The target was the 2'-5' RNA ligase from Eubacteriales.

Target sequence: MGNDIKRCIMIFPEFQNINTINEIRETYDPFVNNVSPHITLVFPFESKIKEYQLRNWMNEALKGVKPFNVELEGIIKISSDSSLYLCLEVKKGKEEIREIHSRLYYGILKAYKPQWLSQVEFIPHMTIGKFSSEEELNIAYKKIGNMKEKFFSKVDKISAEIVVKNDRSIREIEINLQE

Starting minibinder sequence: MKYTKEEVKKLVLERVRRLVGDVDESDVDIKVYEADEDGDGYVYYPISVKLKDGSFRLQGMSIPK

Backbone model:
């Protein structure tokens, strides 16, 4: 295949209560069956980068990064251009995620950093819904926006995913963070 | 120029109010950054919107020329 490959890099937290998230996603997330609950570190990009090149870069960028705890709590609205989302906010582990995000966007991935990230803050989050209108977003937020459930996980893996036809995500690379 | 940064802030605030209801301007932090001219009939503005209570964020908006 001589064409570009679409990829993203993510954290897949392993919450004991992950079913709460998936039940919400069954109602509000059109991608519930395409990708597991995740926190995006490197946004989707198309490139000719080979798997071994990306693996080597991820190992270099993540050198010295140790496992860390995350806590998600609270549903927030995030709008990006025409896109409308409900997301869980990262309350603990935010700075660790920002550091990893920053490290990954150097080297061979520097050229793929969206220009808006040079001006607008990266917000660690987990998408739980996507909406086609402001009205639908607001109706959903009125129903679930006061959820107080907390989601705890230790993050010890960083994953690169290939995005194939039908926007399905397939794991390509998994880097274990070392103590 | 069809829109100044102040005019863009007004359009952003109108969209914020559609998404979160009436809010005082003092409860919304709006920063408009340098535009990217791209695509037919639209100009993209990188924008940072934060509500005081943390319940809403907006990152960028395309505005018709």
């Amino acid at each position: 295949m001589g064409n570009d490959i679409k990829r993203c890099i993510m954290i897949f937290p392993e919450f004991q209560n992950i079913n709460t998230i998936n039940e919400i996603r069954e109602t509000y997330d059109p991608f519930v069956n395409n990708v597991s609950p995740h926190i995006t570190l490197v946004f989707p990009f198309e490139s000719k980068i080979k798997e071994y090149q990306l693996r080597n870069w991820m190992n270099e960028a993540l050198k010295g990064v140790k496992p860390f705890n995350v806590e998600l709590e609270g549903i927030i609205k995030i709008s990006s251009d025409s896109s409308l989302y409900l997301c869980l906010e990262v309350k603990k582990g935010k700075e660790e995620i920002r550091e990893i995000h920053s490290r990954l966007y150097y080297g061979i991935l520097k050229a793929y950093k969206p220009q808006w990230l040079s001006q607008v803050e990266f917000i660690p989050h987990m998408t739980i819904g996507k909406f086609s209108s402001e009205e639908e977003l607001n109706i959903a937020y009125k129903k679930i926006g006061n959820m107080k459930e907390k989601f705890f996980s230790k993050v010890d893996k960083i994953s690169a995913e290939i995005v194939v036809k039908n926007d399905r995500s397939i794991r390509e690379i998994e880097i274990n963070l070392q103590e | 120029m069809k829109y100044t940064k102040e005019e863009v802030k007004k359009l952003v605030l109108e969209r914020v109010r559609r998404l979160v209801g009436d809010v005082d301007e003092s409860d919304v932090d709006i920063k408009v950054y340098e535009a990217d001219e791209d695509g037919d009939g639209y100009v993209y503005y990188p924008i940072s919107v934060k509500l005081k209570d943390g319940s809403f964020r907006l990152q960028g908006m395309s505005i018709p020329k």

All structures and binding changes described here were predicted by a computational model, not measured.

## Step 1: R15→H

R15, in the binder's first helix, hydrogen-bonded to target S79 and the backbone of target D81, and formed a salt bridge with target E134. When R15→H was introduced into the starting design, predicted binding declined, so the start remained the incumbent, the best design so far. Histidine kept only the bond to S79. Shorter than arginine and usually uncharged, it probably could not span this site.

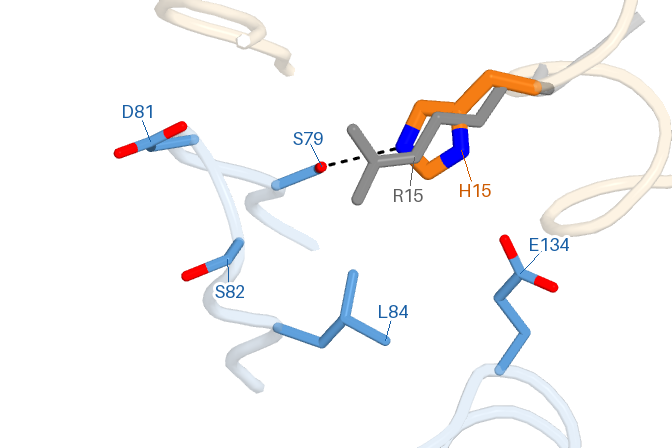
R15→H near target S79, D81 and E134, with the old side chain in gray, the new one in orange and target residues in blue. Each close-up shows one of several predicted models, with close polar atoms joined by dashes; the text goes by what most predictions agree on, which may be fewer bonds.

## Step 2: L58→D + S62→N

Binder L58, on strand 4, rested against target S79, while binder S62, on strand 5, hydrogen-bonded to target D81 through backbone and side chain. In the L58→D + S62→N variant, the modelled hold on the target was weaker, and the pair was dropped.

D58 added a hydrogen bond to S79, but N62 lost the backbone bond to D81. Binder R15 also let go of target S79 and E134, and binder Y44 of D81. These losses probably outweighed the new bond, though neither mutation can be blamed individually.

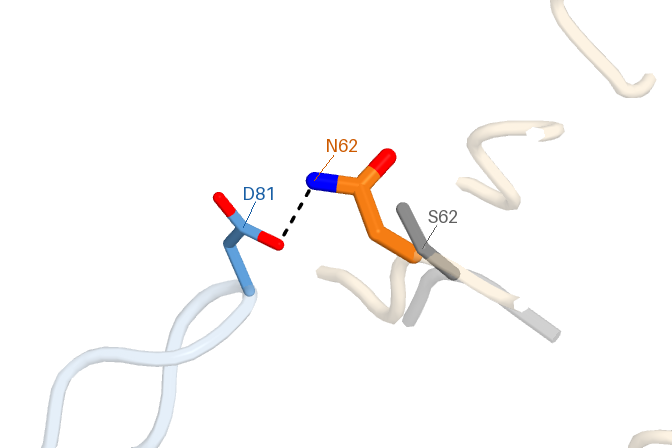
S62→N beside target D81.

## Step 3: E34→D

E34, in a binder loop, only grazed target Q119. For predicted binding, E34→D was inconsequential, and the incumbent stayed. Aspartate made the same marginal contact, suggesting that little depended on the length of this acidic side chain.

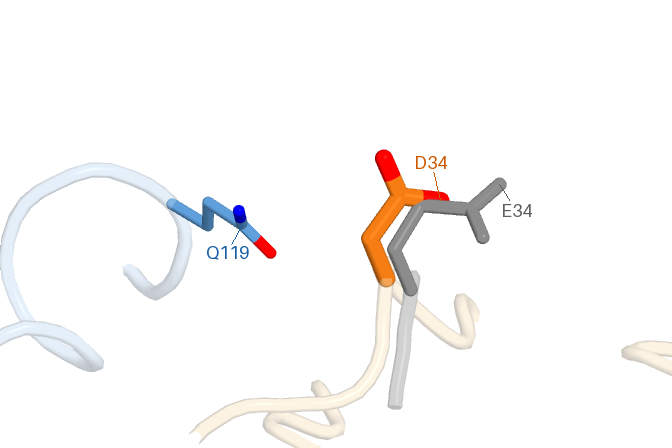
E34→D beside target Q119.

## Step 4: S55→T

Binder S55, in the loop before strand 4, shared a backbone-to-backbone hydrogen bond with target K77. The predicted consequence of S55→T was strengthened binding, and this variant became the incumbent. Threonine made the same bond, so the contacts do not explain the gain. Its branched side chain favors extended backbone shapes and may have steadied the approach to the strand.

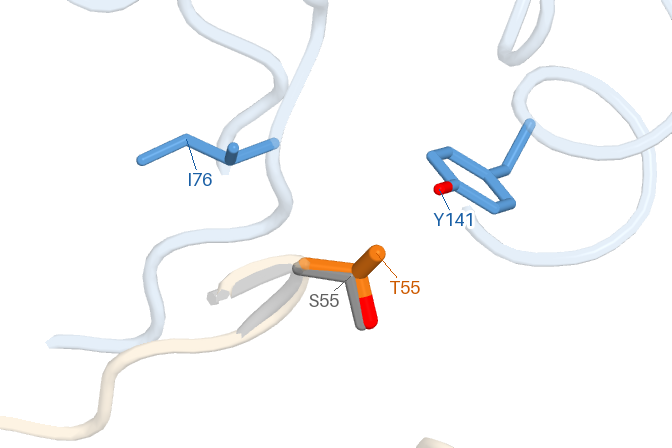
S55→T with target I76 and Y141.

## Step 5: T55→Y + R57→F

The backbone of binder T55 bonded to that of target K77. Binder R57, on strand 4, paired with the backbones of target K77 and S79 and leaned on target I123. When T55→Y + R57→F entered the incumbent, predicted binding fell sharply, and the pair was discarded.

The binder could no longer be placed reliably on the target, leaving no contacts to interpret. Bulky rings may have disrupted the strand pairing, but either mutation, or both, could have been responsible.

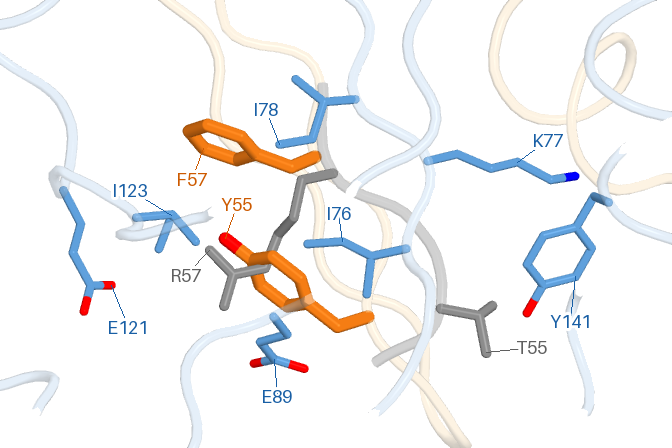
T55→Y + R57→F among target residues including K77, E121, I123 and Y141.

## Step 6: Y33→F

Y33, in a binder loop, lay against target Q119 and V120. In the Y33→F variant, the computed hold was essentially unchanged, and tyrosine was retained. Phenylalanine, which is tyrosine without the hydroxyl, touched the same residues, so the ring seemed sufficient for this contact.

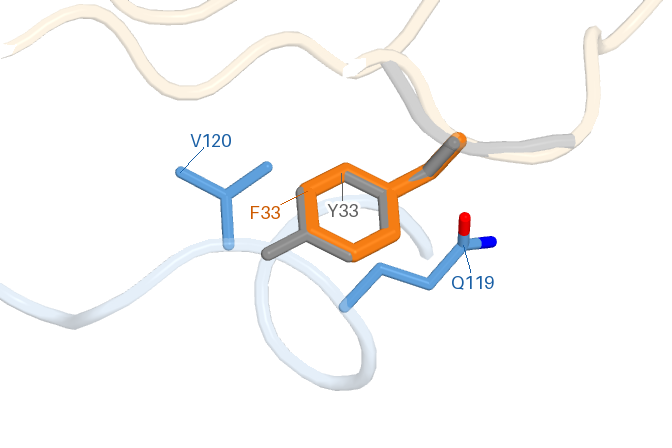
Y33→F beside target Q119 and V120.

## Step 7: Y44→M

In the incumbent, Y44 on binder strand 3 pressed against target D81 and W116. For predicted binding, Y44→M was harmful, and it was not kept. Methionine still reached D81 but lost W116. A slim, flexible chain was probably a poor substitute for a broad, rigid ring beside the tryptophan.

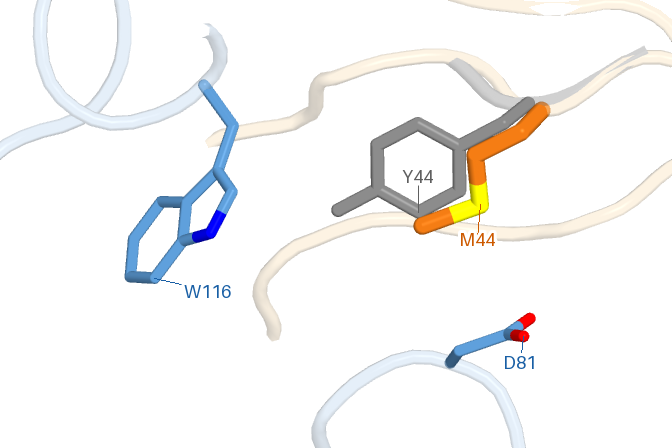
Y44→M with target D81 and W116.

## Step 8: R15→K

Binder R15 still linked target S79, the D81 backbone and E134. The computed consequence of R15→K was preserved binding, and the incumbent kept arginine.

Lysine maintained the hydrogen bonds to S79 and D81 but not the salt bridge, and binder L19 lost its backbone bond to target N138. Since histidine had also lacked the salt bridge, lysine's better showing suggests that reaching D81 with a long, positive side chain mattered more than pairing with E134.

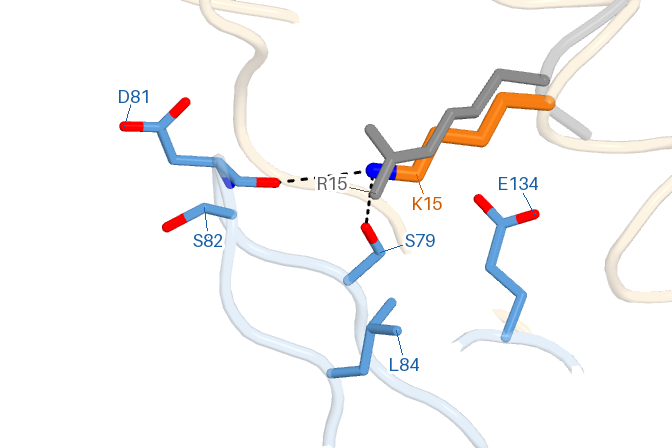
R15→K near target S79, D81 and E134.

## Step 9: D36→I

D36, on binder strand 2, made only glancing contact with target Q115. When D36→I was introduced, predicted binding held steady, and the mutation was not carried forward. Isoleucine settled against Q115, and binder P46 met target W116. The extra packing apparently added little, perhaps because a polar glutamine offers a hydrophobic side chain only a modest reward.

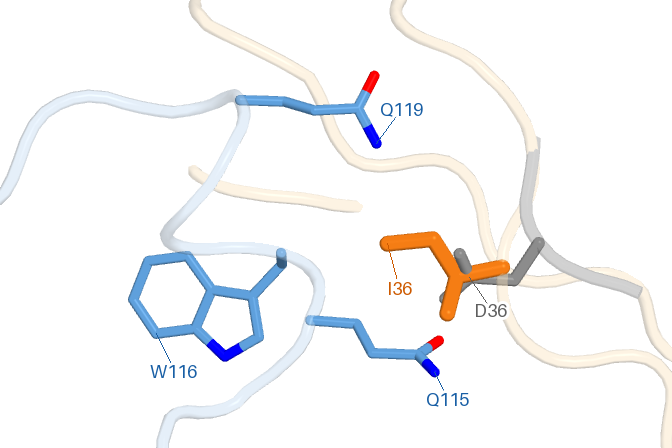
D36→I with target Q115, W116 and Q119.

## Step 10: I47→M + L58→S

Binder I47, on strand 3, scarcely reached target V120, while binder L58 sat against target S79. In the I47→M + L58→S variant, the predicted hold was weaker, so the incumbent stood.

M47 remained marginal, and S58 traded packing for a hydrogen bond to the S79 backbone. Binder R15 and S62 each lost hydrogen bonding to target D81, as did binder L19 to target N138. As in step 2, a polar residue at 58 coincided with losses nearby. Leucine may support that network, but it was never mutated alone.

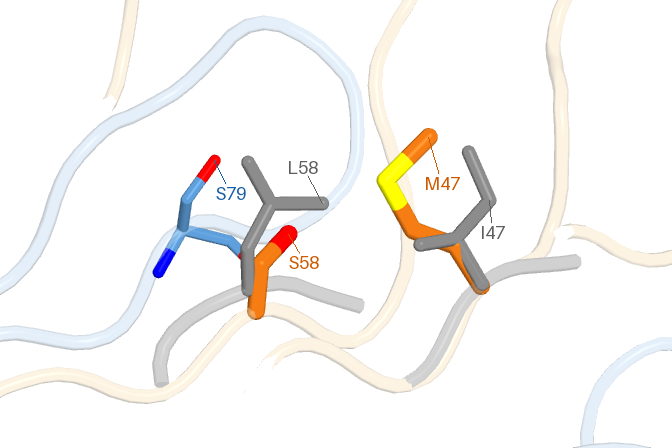
The I47→M + L58→S variant around target S79.

## Step 11: Q59→G

Binder Q59, between strands 4 and 5, paired its backbone with those of target S79 and D81. It also nestled against target V120 and I123 and hydrogen-bonded to the backbone of target E121. For modelled binding, Q59→G was severely harmful, and it was rejected.

No dependable bound arrangement emerged. Glycine removes the side chain and loosens the backbone, so it plausibly undermined packing and strand pairing together.

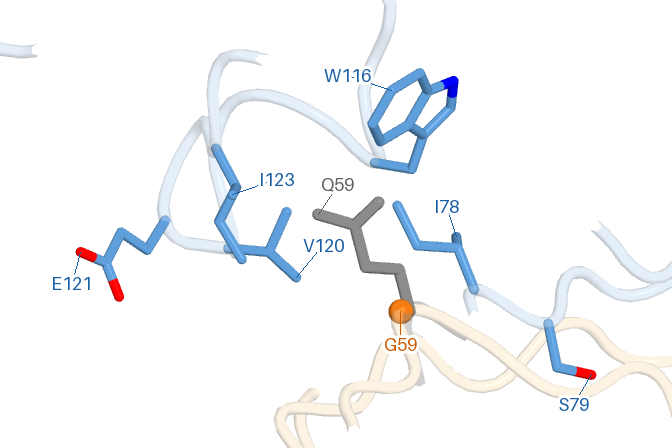
Q59→G among target residues including S79, V120, E121 and I123.

## Step 12: F56→I + S62→D

Binder F56, on strand 4, lay across target K77 and S79, and binder S62 hydrogen-bonded to target D81. The predicted consequence of F56→I + S62→D was greatly weakened binding, and neither mutation was kept.

I56 touched only K77, while D62 merely brushed target D81 and S82. Binder G60 lost its backbone pairing with D81, and binder Y44 and L19 also lost contacts, despite new packing by binder R15 and P46. Repulsion between D62 and D81 could have pushed strand 5 away, although its effect cannot be separated from that of losing the ring at 56.

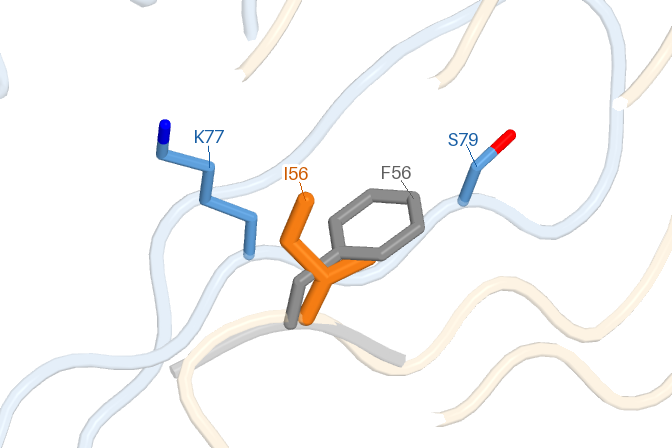
F56→I beside target K77 and S79.

## Step 13: V20→N + S48→N

Binder V20, in helix 1, hardly met target K77, and binder S48, on strand 3, just skimmed target V120. When V20→N + S48→N was introduced, predicted binding improved, and both joined T55 in a new incumbent.

N20 hydrogen-bonded to K77, while N48 bonded to the backbones of target Q119 and E121 and rested on V120. Binder L19 and E34 lost backbone bonds to target N138 and Q119, respectively, and binder F56 left target S79. Asparagine's amide both donates and accepts hydrogen bonds, and the new links probably outweighed those losses. Neither mutation was tested alone.

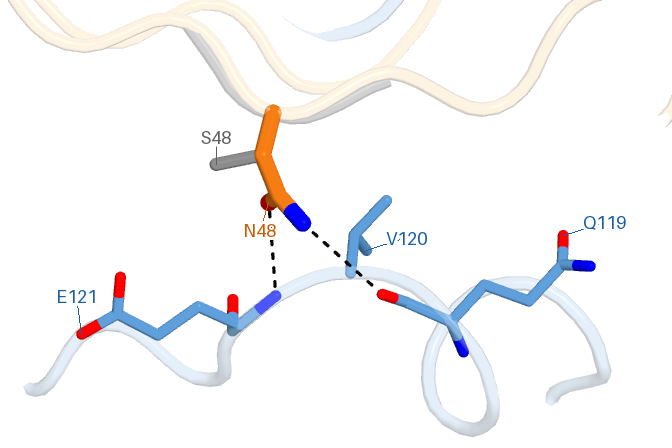
S48→N with target Q119, V120 and E121.

## Step 14: R15→L

In the new incumbent, binder R15 retained its links to target S79, D81 and E134. In the R15→L variant, the computed hold was weaker, and arginine stayed. Leucine made only faint contact with S79 and E134, and added packing of binder L19 on target L137 and binder F56 on S79 did not compensate. Like histidine, and unlike lysine, it lacked the bond to D81, again suggesting a need for a long hydrogen-bond donor.

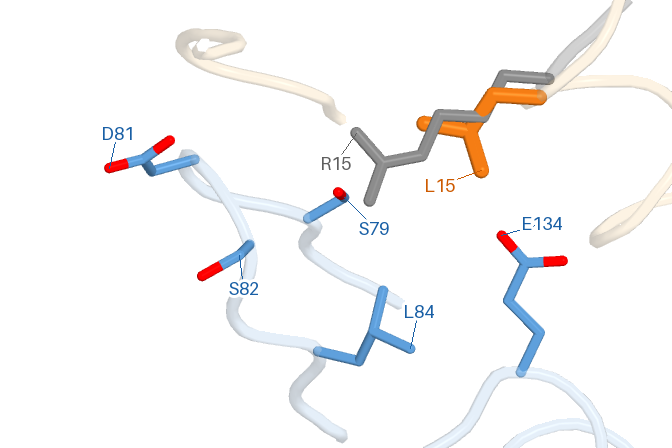
R15→L near target S79, D81 and E134.

## Step 15: Y33→F + I47→V

Binder Y33 now leaned only on target Q119, and binder I47 was still at the fringe of target V120. For predicted binding, Y33→F + I47→V made little difference, and the incumbent remained. Both replacements reproduced the earlier contacts, consistent with a dispensable hydroxyl at 33 and a minor interface role for 47.

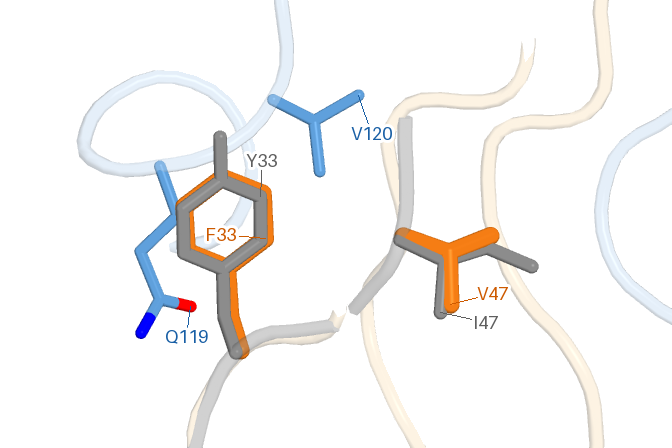
Y33→F + I47→V with target Q119 and V120.

## The resulting design

The best design overall came from step 13 and carried V20→N + S48→N + S55→T. Its interface was modelled with confidence, and its predicted binding was far better than the start's.

Final sequence: MKYTKEEVKKLVLERVRRLNGDVDESDVDIKVYEADEDGDGYVYYPINVKLKDGTFRLQGMSIPK

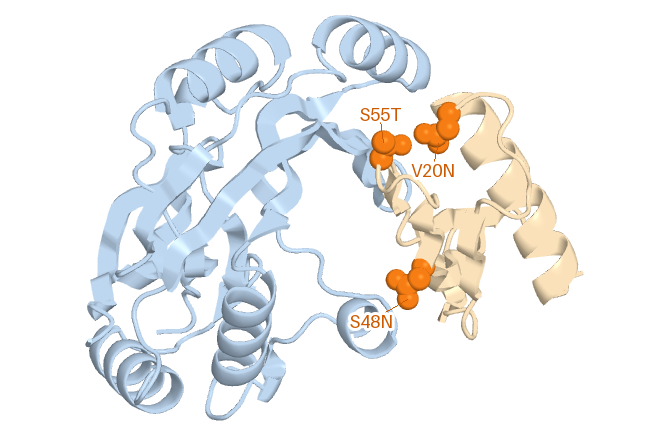
The whole final complex, with the target in pale blue, the binder in pale orange and the side chains changed from the start as orange spheres.

## What this target wants

The predictions favored a binder whose residues 55 to 62 ran along target K77, S79 and D81, joined to them by backbone hydrogen bonds. Within that binder stretch, they preferred threonine to serine at 55, and strongly preferred glutamine, which reached target V120, E121 and I123, to glycine at 59. They also favored keeping binder F56, R57, L58 and S62, though that evidence came only from paired mutations.

Elsewhere on the binder, they favored a long, positive hydrogen-bond donor at 15, tyrosine over methionine at 44, and asparagines together at 20 and 48 to engage target K77 and the backbone around target V120. Either aromatic ring served at binder position 33, and 34 and 36 tolerated the replacements tried.

The predictions argued against shorter or hydrophobic side chains at 15, glycine at 59, and combinations that placed aromatic rings at 55 and 57, a small polar residue at 58, or an acid at 62 facing target D81.